# Refining a nanobody against a bacterial S4 domain protein

The target is a bacterial RNA-binding S4 domain-containing protein: MQEINIHTEYIKLDQLLKWANIADSGAFAKLIIQNGDVKVNGEVVLSRGKKIYKGDIIEVNGVGSFKVV

The starting binder is a 124-residue nanobody: EVQLVESGGGLVQPGGSLRLSCAASGFPDIASVIIGWVRRAPGKGEELVARVWFKYQETSYADSVKGRFTISADISKNTAYLQMNSLRVEDTAVYYCARARVSGGGGPLVFDYWGQGTLVTVSS

Here is the predicted structure of the unmutated complex.
């Protein structure tokens, strides 16, 4: 499983998708999230502002899964 | 069996144009696939030139090609294209299409399926 380092206590889900090079803009990150293509710890999340902490596991449909560290 | 097959490479003069094709087969859900064009030039490492997410038609480009290259995806044909305009000698490389996967923050994309490559030579 791929790991993505964050340099803060948490990161918002839309910013995480930008940090991971999945989305180039906040608007695109929001679209992916609101289409239901993102799971956090096994559950679909529709909120772009969801706080993601170290240890959380993110799955993006068709792209892969990664653990935040 | 997943396959990516490139075509459209060749010899072209500076200022010319080429269109590369990447035919994808064997993916269960092509809409969810992100295809990248990666080039490898003599004496240089790999450079991700452009990528497209089929479902969203979302694209991004390396600064070196922005404004000159256009990536696109045709879901009905399971094919990604790279339109290369205003070609320069430094664009000479073998161009690979590859399926992109998530990478660590600030690192290069990871690719798990690769085509065979198509040579583009830009020369007077």
């Amino acid at each position: 499983m791929q790991e993505i380092n964050i340099h803060t206590e948490y990161i918002k889900l839309d910013q995480l998708l930008k940090w991971a090079n999945i989305a180039d803009s906040g608007a695109f990150a929001k679209l992916i999230i609101q289409n239901g293509d993102v799971k956090v710890n096994g559950e679909v999340v529709l909120s772009r502002g969801k706080k993601i902490y170290k240890g959380d596991i993110i799955e993006v449909n068709g792209v892969g899964s990664f653990k935040v560290v | 069996e997943v396959q990516l097959v490139e075509s459209g490479g060749g010899l072209v003069q500076p200022g010319g144009s080429l269109r590369l094709s990447c035919a994808a087969s064997g993916f269960p859900d092509i809409a969810s696939v992100i295809i990248g064009w990666v080039r490898r030039a003599p004496g240089k490492g790999e450079e991700l030139v452009a990528r497209v997410w089929f479902k969203y038609q979302e694209t991004s480009y390396a600064d070196s090609v922005k404004g000159r290259f256009t990536i696109s995806a045709d879901i009905s044909k399971n094919t990604a294209y790279l339109q290369m305009n205003s070609l320069r000698v430094e664009d000479t490389a073998v161009y690979y299409c590859a399926r992109a996967r998530v990478s660590g923050g600030g690192g290069p994309l990871v690719f798990d399926y690769w085509g065979q490559g198509t040579l583009v030579t830009v020369s007077s």

The site on the target combines hydrophobic side chains, including Ile22, Phe28, Ile32 and Val63, with polar ones such as Asn21, Asp24, Asn35 and Asp37. The nanobody reaches it with all three binding loops, CDR1, CDR2 and CDR3. Numbering runs sequentially along each chain and follows no antibody scheme.

Every structure and every shift in binding described here is computed, not measured. Each mutant is built from and compared with the current lead, the best design so far.

## K55W

Lys55 in the binder's CDR2 forms a salt bridge with target Asp37. The prediction is that K55W weakens binding, so the starting design remains the lead. The mutant cannot be placed reliably on the target, but a bulky, neutral ring is presumably a poor substitute for a positive charge beside aspartate.

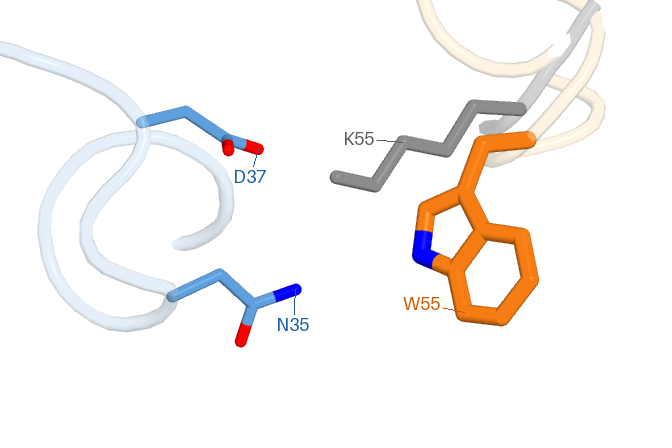
K55W near target Asn35 and Asp37, with the old side chain gray, the new one orange and target residues blue. Each close-up shows one of several predicted models, with close polar atoms joined by dashes; the discussion ignores those that don't recur across predictions.

## W53M

Trp53 in CDR2 rests against target Ile22, Phe28, Ile32 and Val63. In the model, the W53M mutant seems to bind less strongly than the current lead, and it is dropped. Its binding geometry is uncertain, though flexible methionine may cover this hydrophobic patch less well than a flat ring.

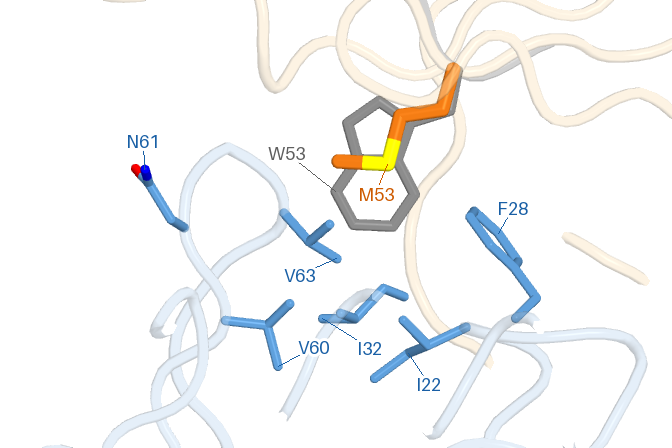
W53M among target Ile22, Phe28, Ile32 and Val63.

## W53F and S103G

W53F puts a smaller ring on the same patch, while S103G removes a CDR3 side chain that only grazes target Ile4. Adding both changes is expected to make binding tighter, and this mutant becomes the lead.

Binder Phe53 packs against target Phe28 and Val63. New backbone-to-backbone hydrogen bonds join binder Val102 to target Val63 and binder Gly105 to target Glu3. Glycine may let CDR3 settle along the target, or the smaller ring may allow a closer approach, but neither change can be credited separately.

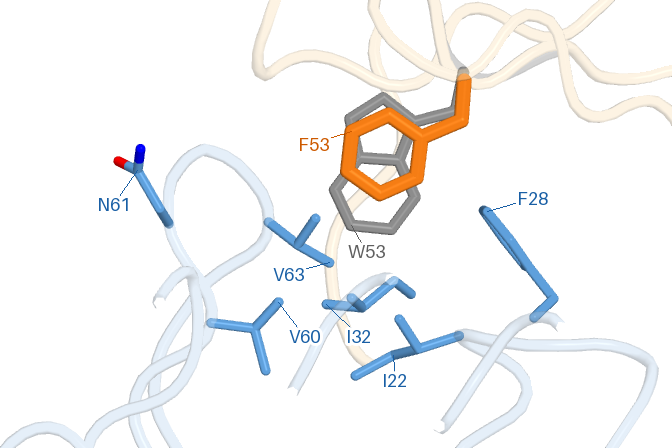
W53F among target Ile22, Phe28, Ile32 and Val63.

## G104S

Gly104 in CDR3 lightly brushes target Gln2 and Glu3. In the G104S mutant, predicted recognition of the target is better, and the change is carried forward. Serine makes the same faint contacts in this model, so they do not explain the gain.

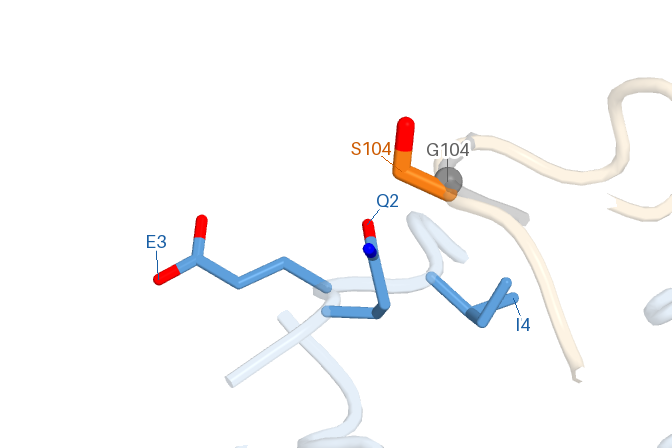
G104S beside target Gln2, Glu3 and Ile4.

## E58V

Glu58 in CDR2 lies against target Phe28. The computed affinity with E58V trails that of the current lead by a wide margin, so glutamate stays.

Valine still meets Phe28, but target Asp24 loses its salt bridge to binder Arg51 and its hydrogen bond to binder Ser60. The bond from binder Gly107 to target Asn21 also goes. The short, branched side chain may alter how the nanobody sits.

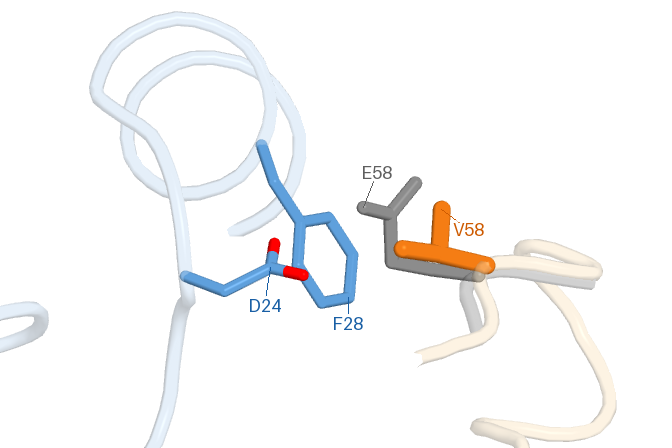
E58V with target Asp24 and Phe28.

## D29W and Y56F

Asp29 in CDR1 hardly reaches target Asn61. Tyr56 in CDR2 packs against target Phe28, Leu31, Ile32 and Asn35, and hydrogen-bonds to Asn35 and Asp37. Applied to the current lead, D29W and Y56F strongly disfavor predicted binding, and neither is kept.

No dependable structure of the complex emerges. Losing the tyrosine hydroxyl is a plausible cost, but the added tryptophan could also be responsible.

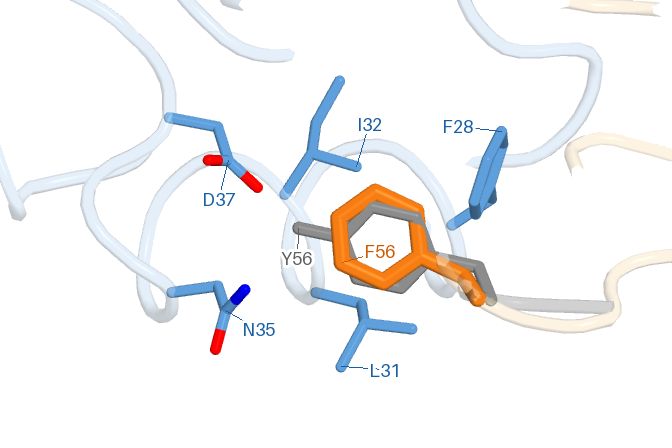
Y56F with target Phe28, Leu31, Ile32, Asn35 and Asp37.

## R51H

Arg51 in CDR2 hydrogen-bonds to the backbone of target Asn21 and pairs with target Asp24. The expectation is that R51H greatly weakens binding, so arginine stays. The mutant's contacts are unresolved, but histidine, shorter and mostly uncharged, probably cannot reproduce arginine's reach.

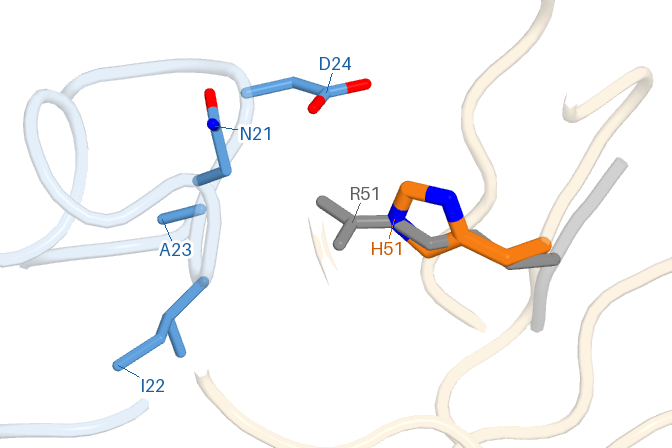
R51H near target Asn21, Ile22, Ala23 and Asp24.

## Y56W and R99K

Y56W enlarges the binder ring that lies along the target helix from Phe28 to Asn35. R99K alters a CDR3 residue with no lasting target contact. This mutant appears, by prediction, to bind far less strongly than the current lead and is set aside.

Its placement is unclear. Tyrosine's close involvement with the target makes Y56W the likelier cause, although this pair cannot establish that.

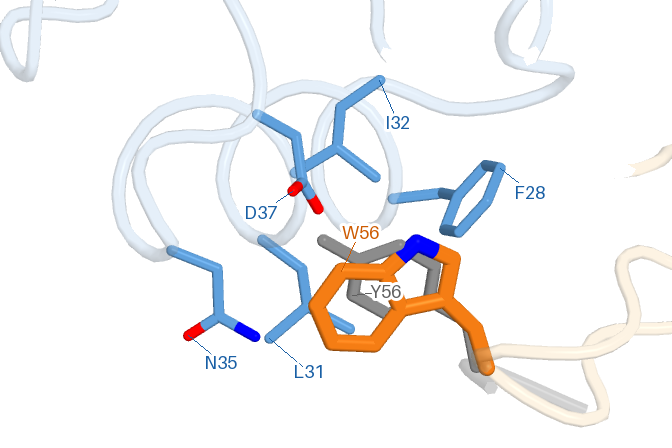
Y56W with target Phe28, Leu31, Ile32, Asn35 and Asp37.

## G107T

Gly107 in CDR3 hydrogen-bonds through its backbone to target Asn21. Adding G107T is predicted to make binding much weaker, and the lead is unchanged. There is no trustworthy pose to inspect, but the loop may need a backbone shape that glycine adopts easily and branched threonine resists.

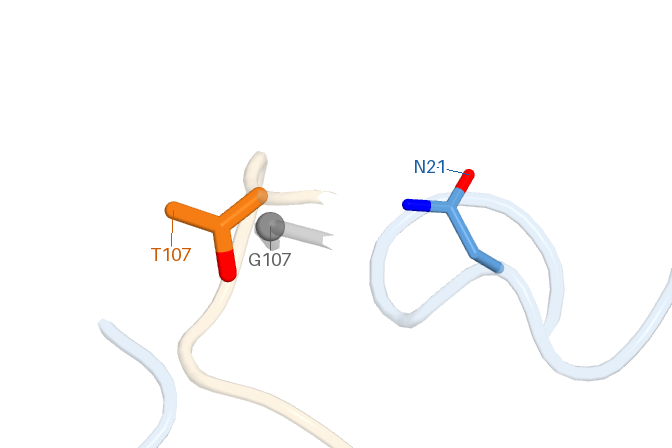
G107T beside target Asn21.

## G107F

G107F places an aromatic ring at the same binder position next to target Asn21. Modelled recognition of the target is poorer in this mutant, so glycine is retained.

The ring finds target Trp19, but the backbone hydrogen bond disappears and binder Leu109 no longer packs against target Asn21. The new contact apparently fails to repay the disturbance to the loop.

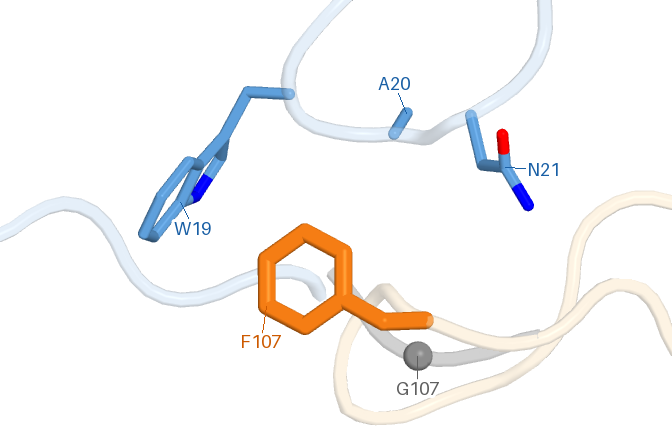
G107F near target Trp19, Ala20 and Asn21.

## K55R and E58Y

In CDR2, K55R keeps the positive charge facing target Asp37, while E58Y offers a ring where glutamate touches target Phe28. The predicted affinity of this pair falls far below that of the current lead, and both are discarded. The model settles on no clear arrangement, so either larger side chain could be at fault.

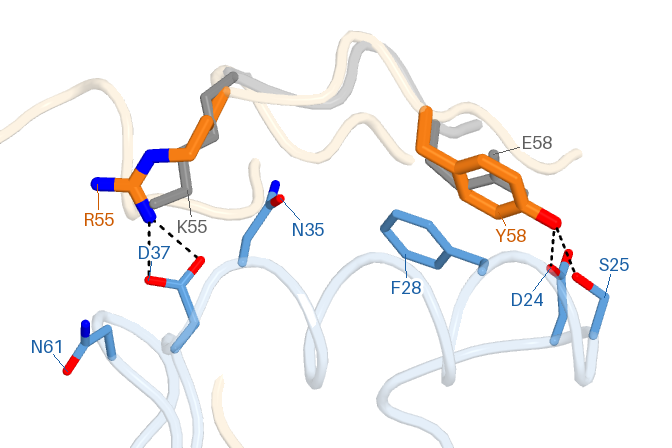
K55R and E58Y with target residues including Asp24, Phe28, Asn35 and Asp37.

## E58A

E58A trims binder Glu58, the neighbor of target Phe28, to a methyl side chain. Applied to the current lead, it heavily disfavors computed binding and is not adopted. No reliable contacts can be read, but the result suggests that removing the charge is no help when the side chain's length goes with it.

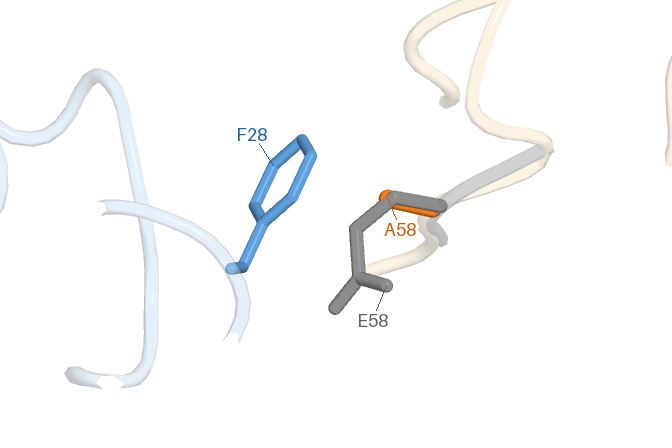
E58A beside target Phe28.

## E58W

E58W replaces that glutamate against target Phe28 with the largest side chain. The forecast is that it weakens binding, so the lead stands.

Tryptophan packs against Phe28 and hydrogen-bonds to target Asp24, which loses its links to binder Arg51 and Ser60. The rigid ring seems to reach the target at the expense of its neighbors.

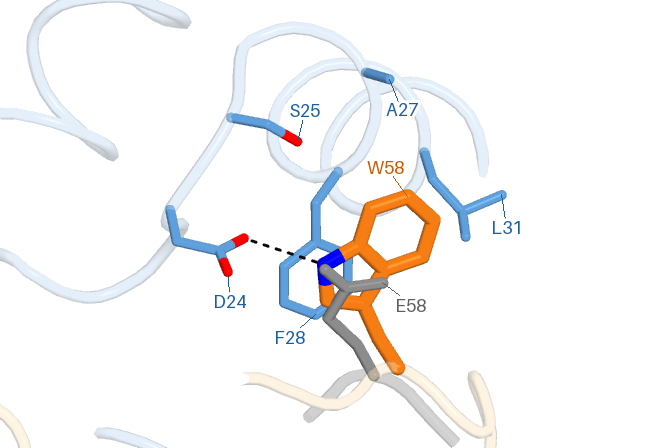
E58W near target Asp24, Phe28 and Leu31.

## A31G

Ala31 in CDR1 makes no persistent contact with the target. The A31G mutant is modelled to bind about as strongly as the current lead and is not taken forward. Glycine does not engage the target either, which suggests that this methyl group matters little.

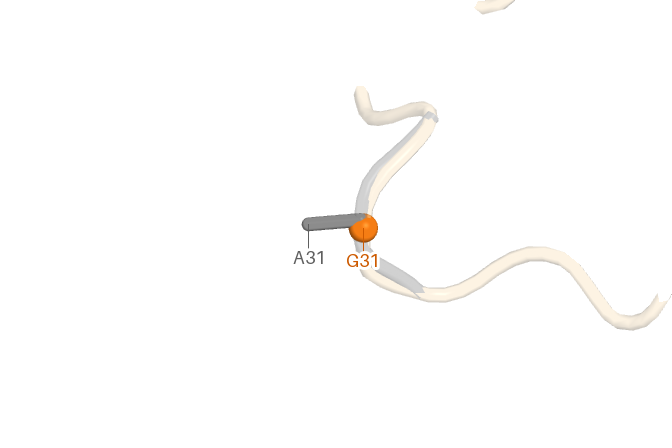
A31G, with no target residue close enough to be drawn.

## E58M

E58M exchanges binder Glu58, still resting on target Phe28, for a neutral, unbranched side chain of similar length. Adding it should make binding tighter, according to the prediction, and it joins the lead.

Methionine spreads across target Ala23, Asp24 and Phe28. It probably offers reach that alanine and valine lack, and pliability that aromatic rings lack. The salt bridge between binder Arg51 and target Asp24 is lost here too, so that loss alone is unlikely to explain the earlier setbacks at this position.

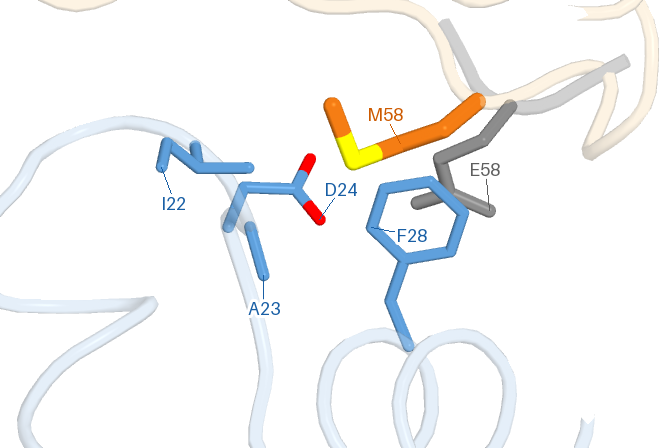
E58M with target Ile22, Ala23, Asp24 and Phe28.

## R101T

Arg101 in CDR3 packs against target Val63 and hydrogen-bonds to its backbone. In the R101T mutant, predicted recognition is far poorer, and arginine is kept.

Threonine preserves the hydrogen bond but not the packing, and binder Val102 loses both its backbone bond and its packing with target Val63. Arginine's long side chain may help seat this whole stretch of the loop.

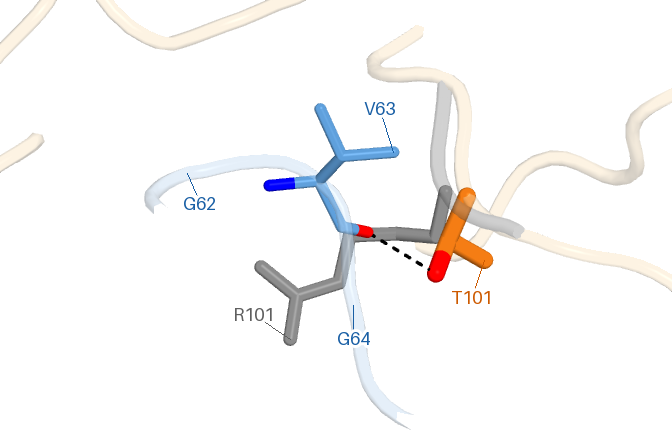
R101T beside target Gly62, Val63 and Gly64.

## G105S

Gly105 in CDR3 pairs its backbone with that of target Glu3. The modelled affinity with G105S trails that of the current lead, so glycine remains.

Serine merely skims target Glu3, Ile4 and Asn5. The backbone pairing vanishes, along with a hydrogen bond that binder Ser104 makes to the Glu3 backbone in the current lead. Even a small side chain may hinder the two chains from lying together.

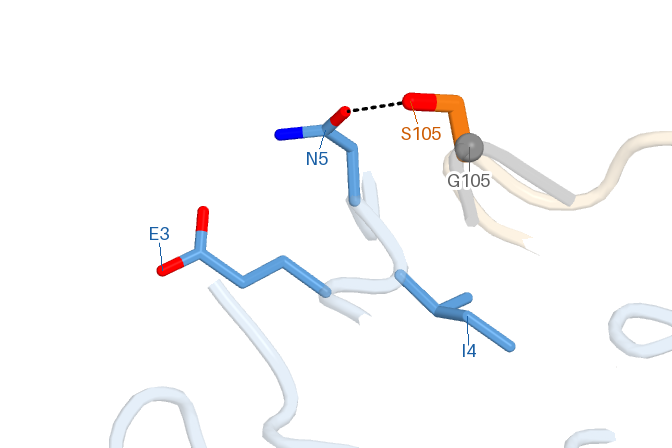
G105S near target Glu3, Ile4 and Asn5.

## M58A and R101T

M58A shortens the binder side chain covering target Ala23, Asp24 and Phe28, and R101T shortens the one on target Val63. Applied together, they sharply disfavor predicted binding and are rejected.

Alanine reaches only Phe28. Threonine keeps its hydrogen bond, but binder Val102 again lets go of target Val63, and binder Ser32 stops packing against target Asn61. Because R101T is very costly by itself, the share due to M58A is unknown.

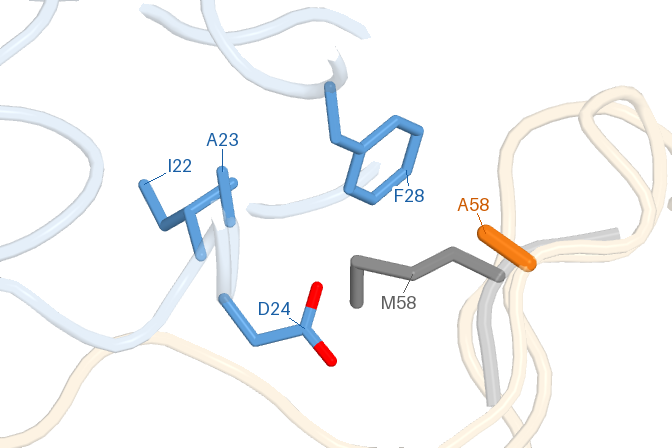
M58A with target Ile22, Ala23, Asp24 and Phe28.

## Y56W

Here Y56W is made alone, replacing the binder tyrosine that lines the target helix and bonds to target Asn35 and Asp37. The prediction is that it greatly weakens binding, so tyrosine stays.

The mutant has no convincing pose, but this change evidently does harm without R99K. Tryptophan probably cannot match tyrosine's combination of ring size and hydroxyl position.

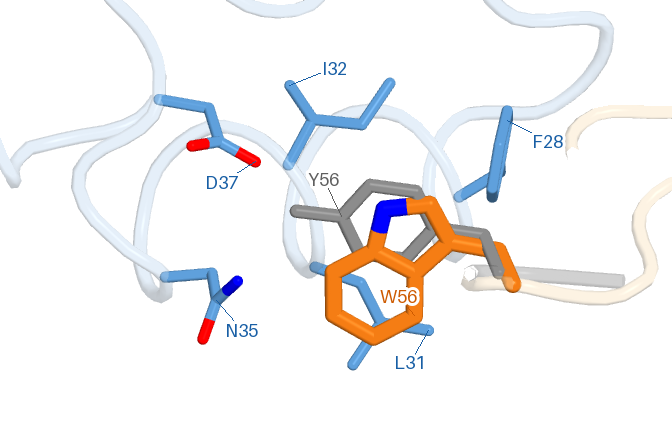
Y56W laid onto the earlier design's pose, with target Phe28, Leu31, Ile32, Asn35 and Asp37.

## The resulting design

The best design carries W53F, E58M, S103G and G104S. It is predicted to bind far better than the starting nanobody, with moderate confidence in the modelled interface.

Its sequence is: EVQLVESGGGLVQPGGSLRLSCAASGFPDIASVIIGWVRRAPGKGEELVARVFFKYQMTSYADSVKGRFTISADISKNTAYLQMNSLRVEDTAVYYCARARVGSGGGPLVFDYWGQGTLVTVSS

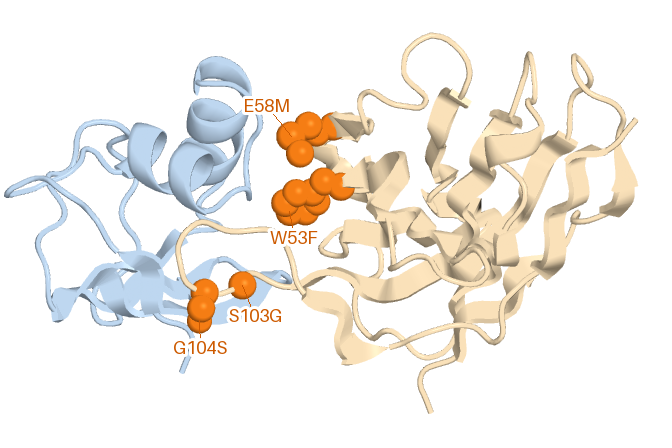
The final complex, with the target pale blue, the binder pale orange and side chains that differ from the start as orange spheres.

## What this target wants from a binder

In CDR2, the predictions favor hydrophobic side chains of a particular fit: phenylalanine at 53 against target Ile32 and Val63, adopted together with Gly103, and long, flexible methionine at 58 across target Ala23, Asp24 and Phe28. They also favor keeping the binder's polar anchors, with Arg51 reaching the backbone of target Asn21, Lys55 facing target Asp37, and Tyr56 both packing and hydrogen-bonding along the helix. In CDR1, Ser32 meets target Asn61 and Ile34 meets target Val63, though neither binder position is varied.

In CDR3, the predictions favor close backbone pairing. Binder Arg101 and Val102 hold target Val63, Ser104 hydrogen-bonds to target Gln2 and Glu3 in the final model, and Gly105 pairs with target Glu3.

They argue against adding side chains at binder positions 105 and 107, shortening those at 51, 58 and 101, using methionine at 53, or placing tryptophan at 55, 56 or 58. On this surface, a new contact is best judged together with what it costs the neighboring residues.